Biochemist: What are the two sequences?

Structural biologist: The target is an IclR family transcription regulator from Halobacteria, possibly just one domain of it: MSDVPVNAIQTMFTIVEMLQECGSAGVSELAEQVDLPQSTVFNHLNTLEKTGYLINNNGTYHLSCRFLNLGAEARSHHQIHDIARQKVDRLATETGEMSALLIEENGRGIFLHRAEGRQAVHIDSYIGQQIFLHGAALGKAILASLPRSEVNDIIEARGLPELTDNTITDPKALHQELDDIDNEGVAYDDQERLPGLRSVAIPLTDTEETVLGSVSIAGPTSRVNDQRFYERFPTELREVAKAVELDLRYS

The starting design is a 63-residue minibinder with three helices: MSEREIARAYRLLIFQIARVIENGKARGEDPEFIYNRIKSYFRYFRLFLKGQVDFEDLRNLLR

Structure prediction before any mutation:
């Protein structure tokens, strides 16, 4: 069944991730959800509690804030988070919509930061959440800045699943889209990730033109008309990208 | 793909649909947006059944 040498560690993360989904849970609920014997689940929960990674409130467990320290360490490898996070916050405030910062890791997009403006629809995008790169403006902006051989490796590893009717699922079509993004400096997502959602993104690069991540503005199609989508949002994003580039040069 | 794996994915799907409804109610979200999220979840489940995404991908898509 497992393709790992230490099954107990894989089981541990299955339980930890289910607790993330539930918020909190007891032994019986977890065992049912992950399809494991209650004794196995209890032994893992007891170990995680004893090592300080779970909090037990009378048989109901939740993740300890000790995981936050691990997450902060992981994120600290990405200088772009410190440089961009306040600009992402301002972008959300100024547009009234949602803005986000994404990186690529192991062929997946990972959100490092997000902010919601006054009007923003809550999209369940969590810091640390992984997404497919090809199906989002954020991800396409990163892919466009990568060598095409690396893009091909990502396609082989992850595929191009059809997330919506609008998702690009053909590798040749994706490469053409990436060429267009490379030429224009901006990526568009008209309902390619989620129905009813439009987003615009731009890559964030260092002084050697190595992509560090991407930044976006996203909102519902009912509020993101063509003028916002094709003119306003790209203009605001280019200003953020310029400010980030300046901070990288003079820091 | 085994029946056990399909049953596990089904339980996750049902759990996440319930969560989307509960959270959307608490936030006063547009019912059409909630409905479209649920439709997307069924699409993701079909991708999993076809082997086009694995269980880890499905879990991430359903979050």

All structures and outcomes here are model predictions, and experiments could show different effects on binding.

Biochemist: Where does the binder sit?

Structural biologist: Its first and third helices meet an acidic target helix bearing Glu17 and Glu21. Binder residues Tyr44, Leu47, Val53 and Leu61 cover a hydrophobic patch formed by the target's Phe132, Pro161 and Leu163, with the target's Arg108 and Gln130 nearby. The binder also reaches the target loop from Val121 to Asp124.

Biochemist: The first trial changes the binder's Arg27 to Lys and Asn60 to His. True or false: this outperforms the starting design.

Structural biologist: False, it is predicted to underperform. Lys27, in the first helix, keeps arginine's contact with the target's His122. In the third helix, Asn60 hydrogen bonds to the target's Gln130, while His60 lies against both Gln129 and Gln130 and makes backbone hydrogen bonds. The binder's Leu61 loses the target's Leu163, but the contacts offer no clear explanation.

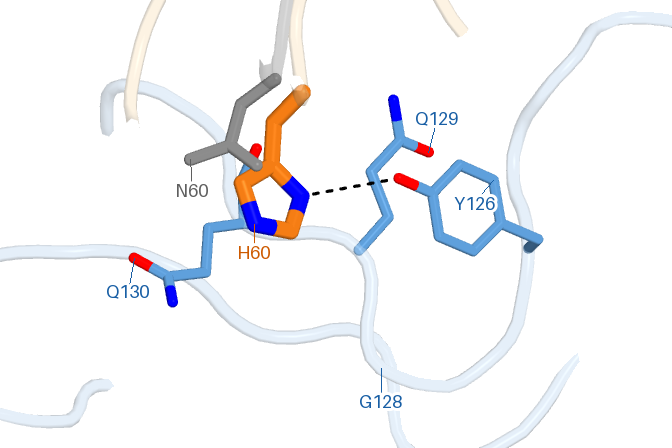
Asn60 to His near the target's Gln129 and Gln130, with the old side chain gray, the new one orange and target residues blue. Throughout, dashed lines are the polar contacts of just the one model drawn; the text counts only contacts that most of the models share.

Biochemist: Should Glu5 to Val with Val53 to Trp bind worse than the starting design?

Structural biologist: Yes, far worse in the prediction. Position 5, in the first helix, hardly meets the target either way. The binder's loop residue Val53 nestles against the target's Phe132 and Pro161, whereas tryptophan leaves Phe132 for Pro161 and Leu163. The large ring may fit this patch poorly, though its effect is not isolated.

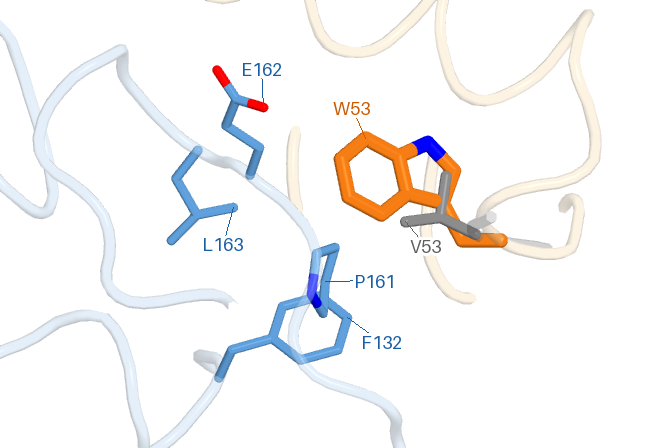
Val53 to Trp near the target's Phe132, Pro161 and Leu163.

Biochemist: Is Glu29 to Asn with Arg43 to His a favourable change?

Structural biologist: No, it is computed to be unfavourable. In the binder's first loop, Glu29 only grazes the target's His122, and Asn29 gains a hydrogen bond to its backbone. In the second helix, His43 replaces arginine's salt bridges to the target's Glu162 and Asp165 with a bond to the Glu162 backbone. The binder's Arg37 also loses its salt bridge, so the cost is hard to assign.

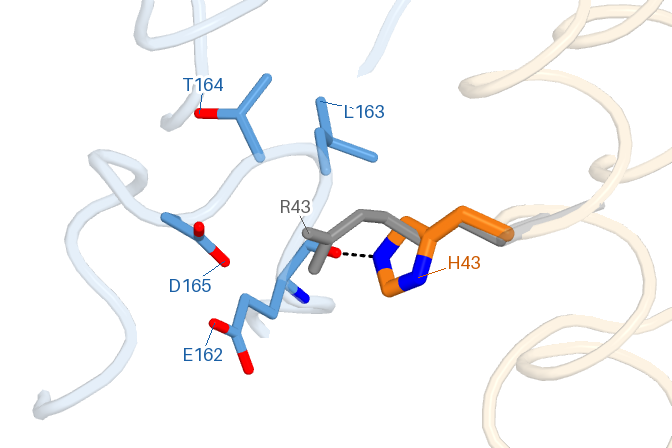
Arg43 to His near the target's Glu162, Leu163 and Asp165.

Biochemist: Do Arg27 to Thr and Asn36 to Trp make a weaker binder?

Structural biologist: No, predicted binding is about unchanged. The shorter Thr27 nearly lets go of the target's His122, while Trp36, in the second helix, reaches the target's Pro195 where asparagine had no lasting contact. Loss and gain may cancel, or both may matter little.

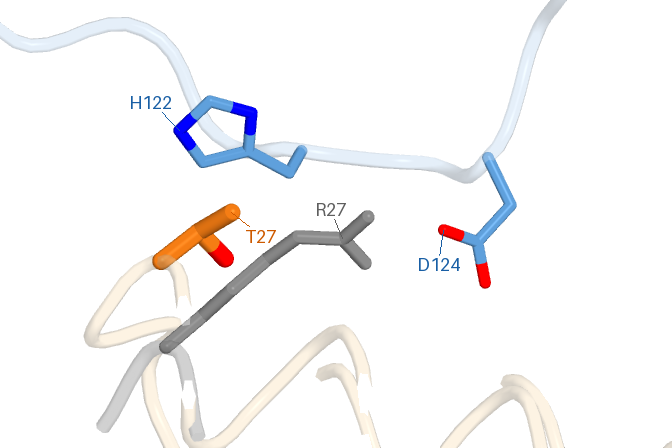
Arg27 to Thr near the target's His122 and Asp124.

Biochemist: Does Glu29 to Asp with Arg37 to His tend to improve or spoil binding?

Structural biologist: It seems to do neither in the model. Asp29 touches the target's Val121 and bonds to the His122 backbone. His37, in the second helix, exchanges arginine's salt bridge with the target's Asp124 for contact with Leu194. That bridge appears replaceable.

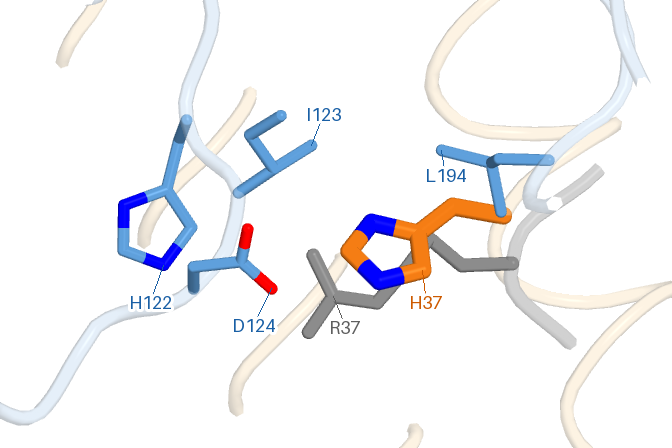
Arg37 to His near the target's Asp124 and Leu194.

Biochemist: Do Gln16 to His and Arg37 to Tyr leave the target bound more firmly?

Structural biologist: No, about as firmly, by prediction. His16, in the first helix, preserves glutamine's hydrogen bond to the target's Glu21. Tyr37 gives up the salt bridge but rests on the target's Ile123 and Leu194 and bonds to the Ile123 backbone, apparently an even trade.

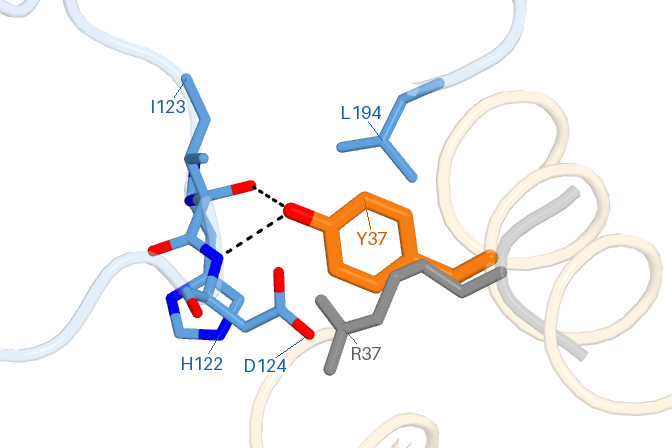
Arg37 to Tyr near the target's Ile123, Asp124 and Leu194.

Biochemist: True or false: Phe33 to Asn with Arg43 to Met beats the best design so far, still the starting one.

Structural biologist: False, it is predicted to fall far behind. Phe33, in the second helix, brushes the target's His122 and Ile123, and asparagine loses even that. Met43 keeps the target's Leu163 but forms no salt bridges. Either substitution could be responsible, and the aromatic ring may matter more than its light contacts suggest.

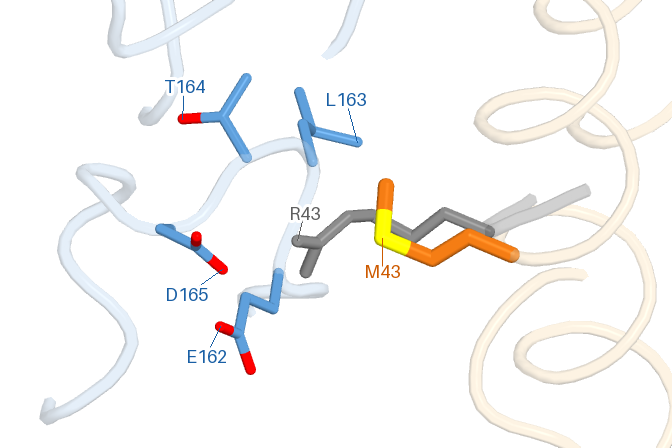
Arg43 to Met near the target's Glu162, Leu163 and Asp165.

Biochemist: Should Leu47 to Lys with Arg59 to Lys bind worse?

Structural biologist: Yes, it is expected to bind far worse, and the model cannot place it reliably. Originally, Leu47 in the second helix covers the target's Pro161, and Arg59 in the third forms salt bridges with the target's Glu17 and Glu21. Putting a charge on the hydrophobic patch is a plausible cause, but there are no trustworthy new contacts to check.

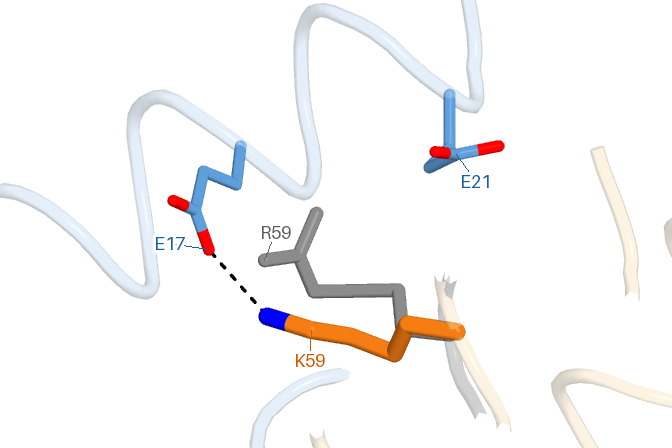
Arg59 to Lys near the target's Glu17 and Glu21.

Biochemist: Is Gln16 to Ala with Asp57 to Val favourable?

Structural biologist: No, the prediction is unfavourable. Ala16 cannot hydrogen bond to the target's Glu21. Val57, in the third helix, still touches the target's Phe132 but loses aspartate's salt bridge to Arg108. Both substitutions remove a partner for a charged target residue, which probably accounts for the decline.

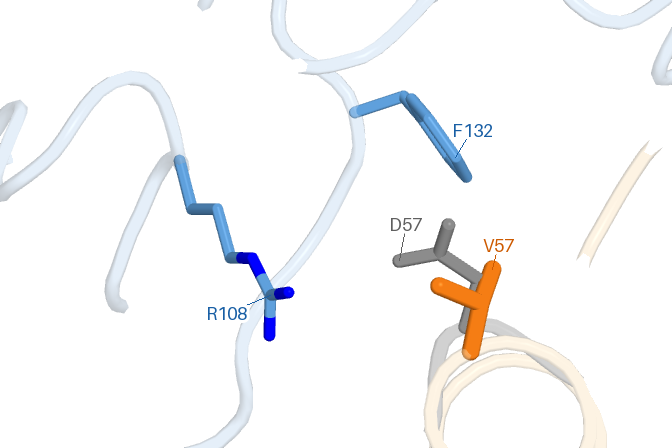
Asp57 to Val near the target's Arg108 and Phe132.

Biochemist: Do Arg37 to Val and Asn60 to His make a weaker binder?

Structural biologist: No, a stronger one by prediction, and both are carried forward. The binder shifts on the target. Val37 drops the salt bridge to the target's Asp124 and meets Leu194, a suitable hydrophobic neighbour. His60 lies along the target's Gln129 and Gln130, adding backbone hydrogen bonds while retaining a bond to Gln130. Since His60 also appears in the first trial, its value may depend on the accompanying substitution or the new pose.

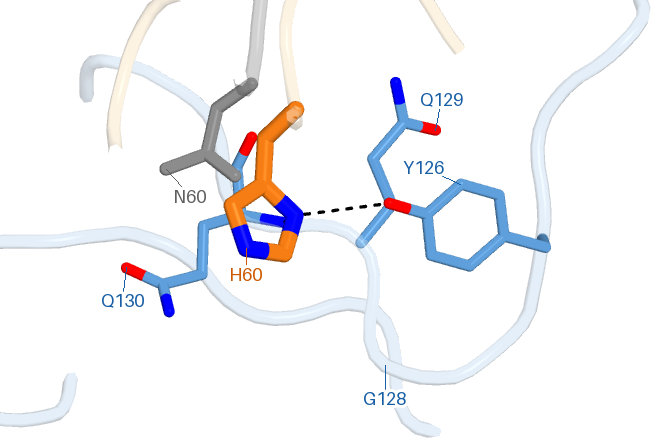
Asn60 to His near the target's Gln129 and Gln130.

Biochemist: On that new design, does Asp30 to Glu with Arg43 to Val improve or spoil binding?

Structural biologist: It improves computed binding, and this becomes the best design so far. The binder's loop position 30 makes no persistent contact as either acid. Val43 surrenders arginine's salt bridges and only skims the target's Glu162 and Leu163, so those bridges are dispensable here. Elsewhere, the binder's Val20 gains contact with the target's Ile123, and its Arg27 and Glu29 gain hydrogen bonds to the same loop. The benefit may therefore be indirect, and neither substitution can claim it alone.

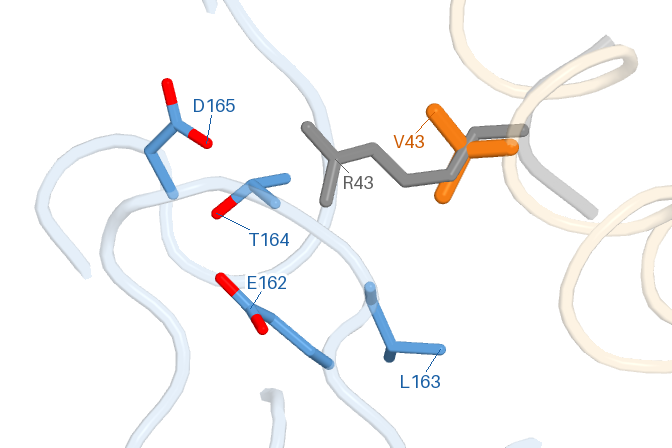
Arg43 to Val near the target's Glu162, Leu163 and Asp165.

Biochemist: Do Arg8 to Leu and Arg63 to Asn hold the target more firmly than the best design so far?

Structural biologist: No, about as firmly in the model, so neither is kept. Position 8, in the first helix, moves from grazing the target's Thr14 to grazing its Gln33 and Val34. At the binder's tail, Asn63 rests on the target's Tyr126 as arginine does. Neither positive charge seems essential.

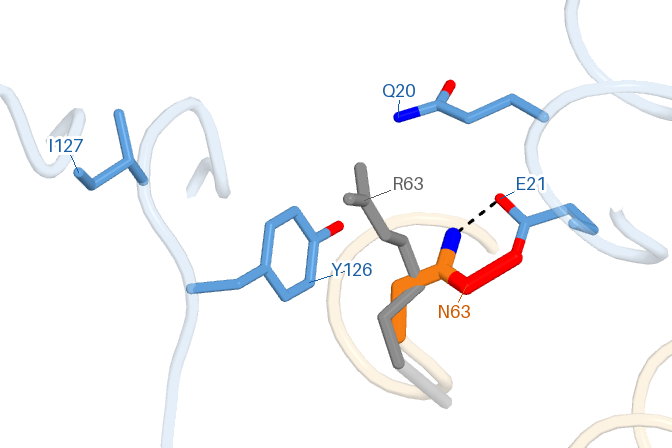
Arg63 to Asn near the target's Glu21 and Tyr126.

Biochemist: True or false: Glu29 to Asp with Arg59 to Tyr outperforms the best design so far.

Structural biologist: False, it is expected to underperform. The binder's Glu29 now lies against the target's Val121 and Ile123 and bonds to the backbone of His122 and Ile123, and the shorter aspartate loses those bonds. Tyr59 touches the target's Gln20 and Glu21 but cannot replace arginine's salt bridges. Both losses may count. Asp29 is tolerated in the earlier trial, but there glutamate has little contact to lose.

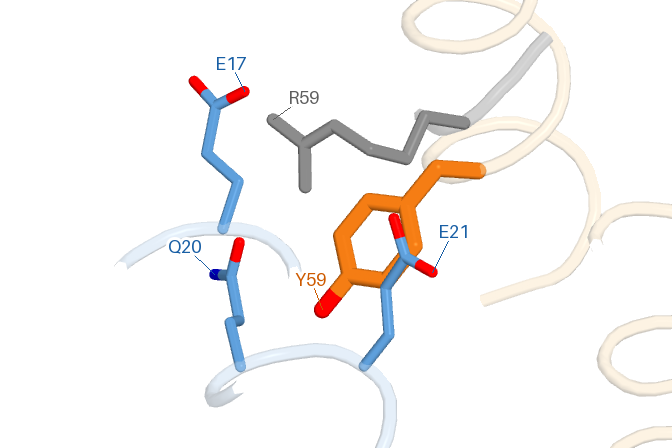
Arg59 to Tyr near the target's Glu17, Gln20 and Glu21.

Biochemist: Should Gln16 to Glu with Glu29 to Asn bind worse?

Structural biologist: Yes, far worse, as modelled. Gln16 now only just reaches the target's Glu21, and Glu16 stays clear, perhaps repelled by it. Asn29 keeps the target's Val121 and His122 but loses Ile123. The binder's Phe15 and Val20 lose contacts too, suggesting that its first helix is unsettled.

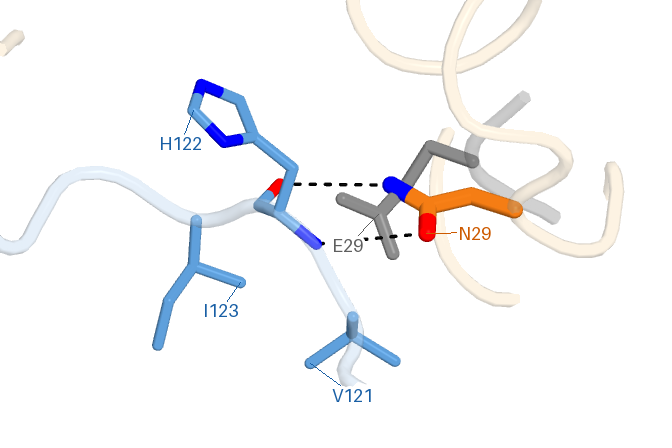
Glu29 to Asn near the target's Val121, His122 and Ile123.

Biochemist: Is Leu12 to His with Arg63 to Tyr favourable?

Structural biologist: No, it is predicted to be unfavourable. His12, in the first helix, keeps leucine's contact with the target's Glu21 and adds a hydrogen bond, and Tyr63 stays on the target's Tyr126. These contacts do not explain the decline, although the binder's His60 does lose a hydrogen bond to the target's Gln130 and its Arg59 sits less closely on Glu21.

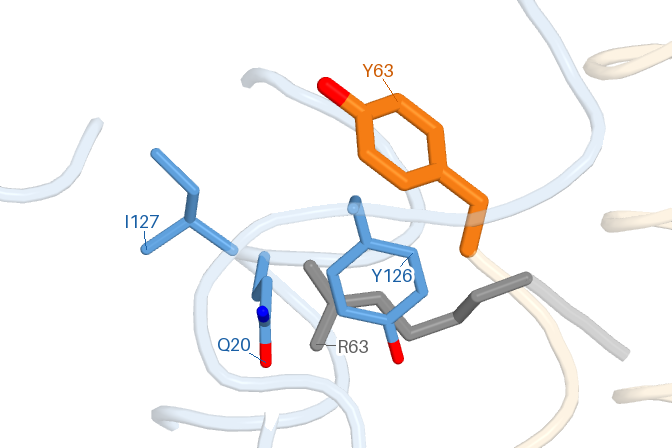
Arg63 to Tyr near the target's Gln20 and Tyr126.

Biochemist: Do Glu29 to Pro and Val43 to Thr make a weaker binder?

Structural biologist: Yes, a far weaker one in the prediction. Thr43 skims the target's Glu162 and Leu163 much as valine does. Pro29 loses all of glutamate's contacts with the target loop, and the binder's Val20, Arg27 and Phe33 loosen their hold there too. Proline, rigid and unable to supply glutamate's hydrogen bonds, is the likelier cause.

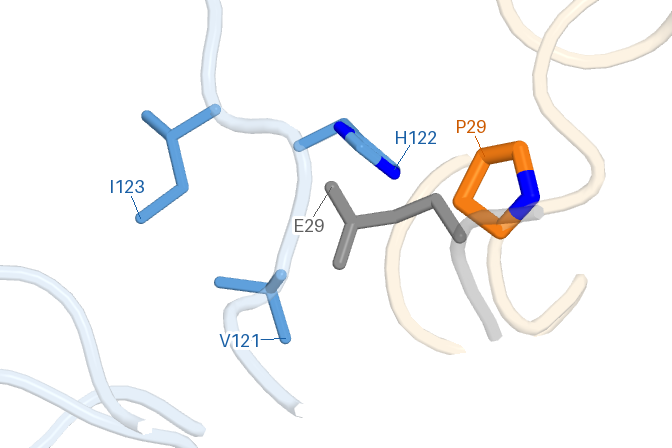
Glu29 to Pro near the target's Val121, His122 and Ile123.

Biochemist: Which design is best overall?

Structural biologist: The one carrying Asp30 to Glu, Arg37 to Val, Arg43 to Val and Asn60 to His. It is predicted to bind far better than the starting design, with a confidently modelled interface: MSEREIARAYRLLIFQIARVIENGKARGEEPEFIYNVIKSYFVYFRLFLKGQVDFEDLRHLLR

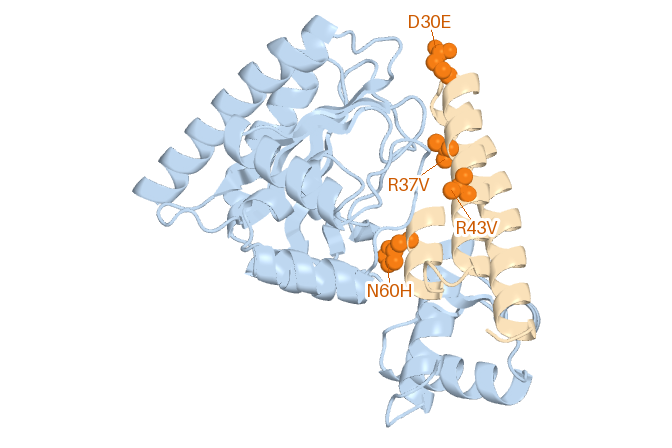
The final complex, with the target pale blue, the binder pale orange and the side chains that differ from the start shown as orange spheres.

Biochemist: What does this target want from a binder?

Structural biologist: Bearing in mind that every substitution comes paired with another, the predictions favor hydrophobic side chains on the target's Phe132, Pro161 and Leu163, supplied by the binder's Tyr44, Leu47 and Val53. Around that patch they favor complementary charges, with the binder's Asp57 facing Arg108 and its Arg59 facing Glu17 and Glu21. In the final pose, the binder's His60 supplies hydrogen bonds along the target's Gln129 and Gln130.

At the target loop around Ile123, they favor the reach and hydrogen bonding of the binder's Glu29, surrounded by its hydrophobic Val20, Phe33 and Val37. Binder positions 37 and 43 can do without their salt bridges when both are valine in this design.

The changes to avoid, on these predictions, are a charge at binder position 47, a bulky ring at 53, a small polar residue at 33, an acid at 16, loss of the charges at 57 and 59, and a shorter side chain or proline at 29 once it grips the target loop.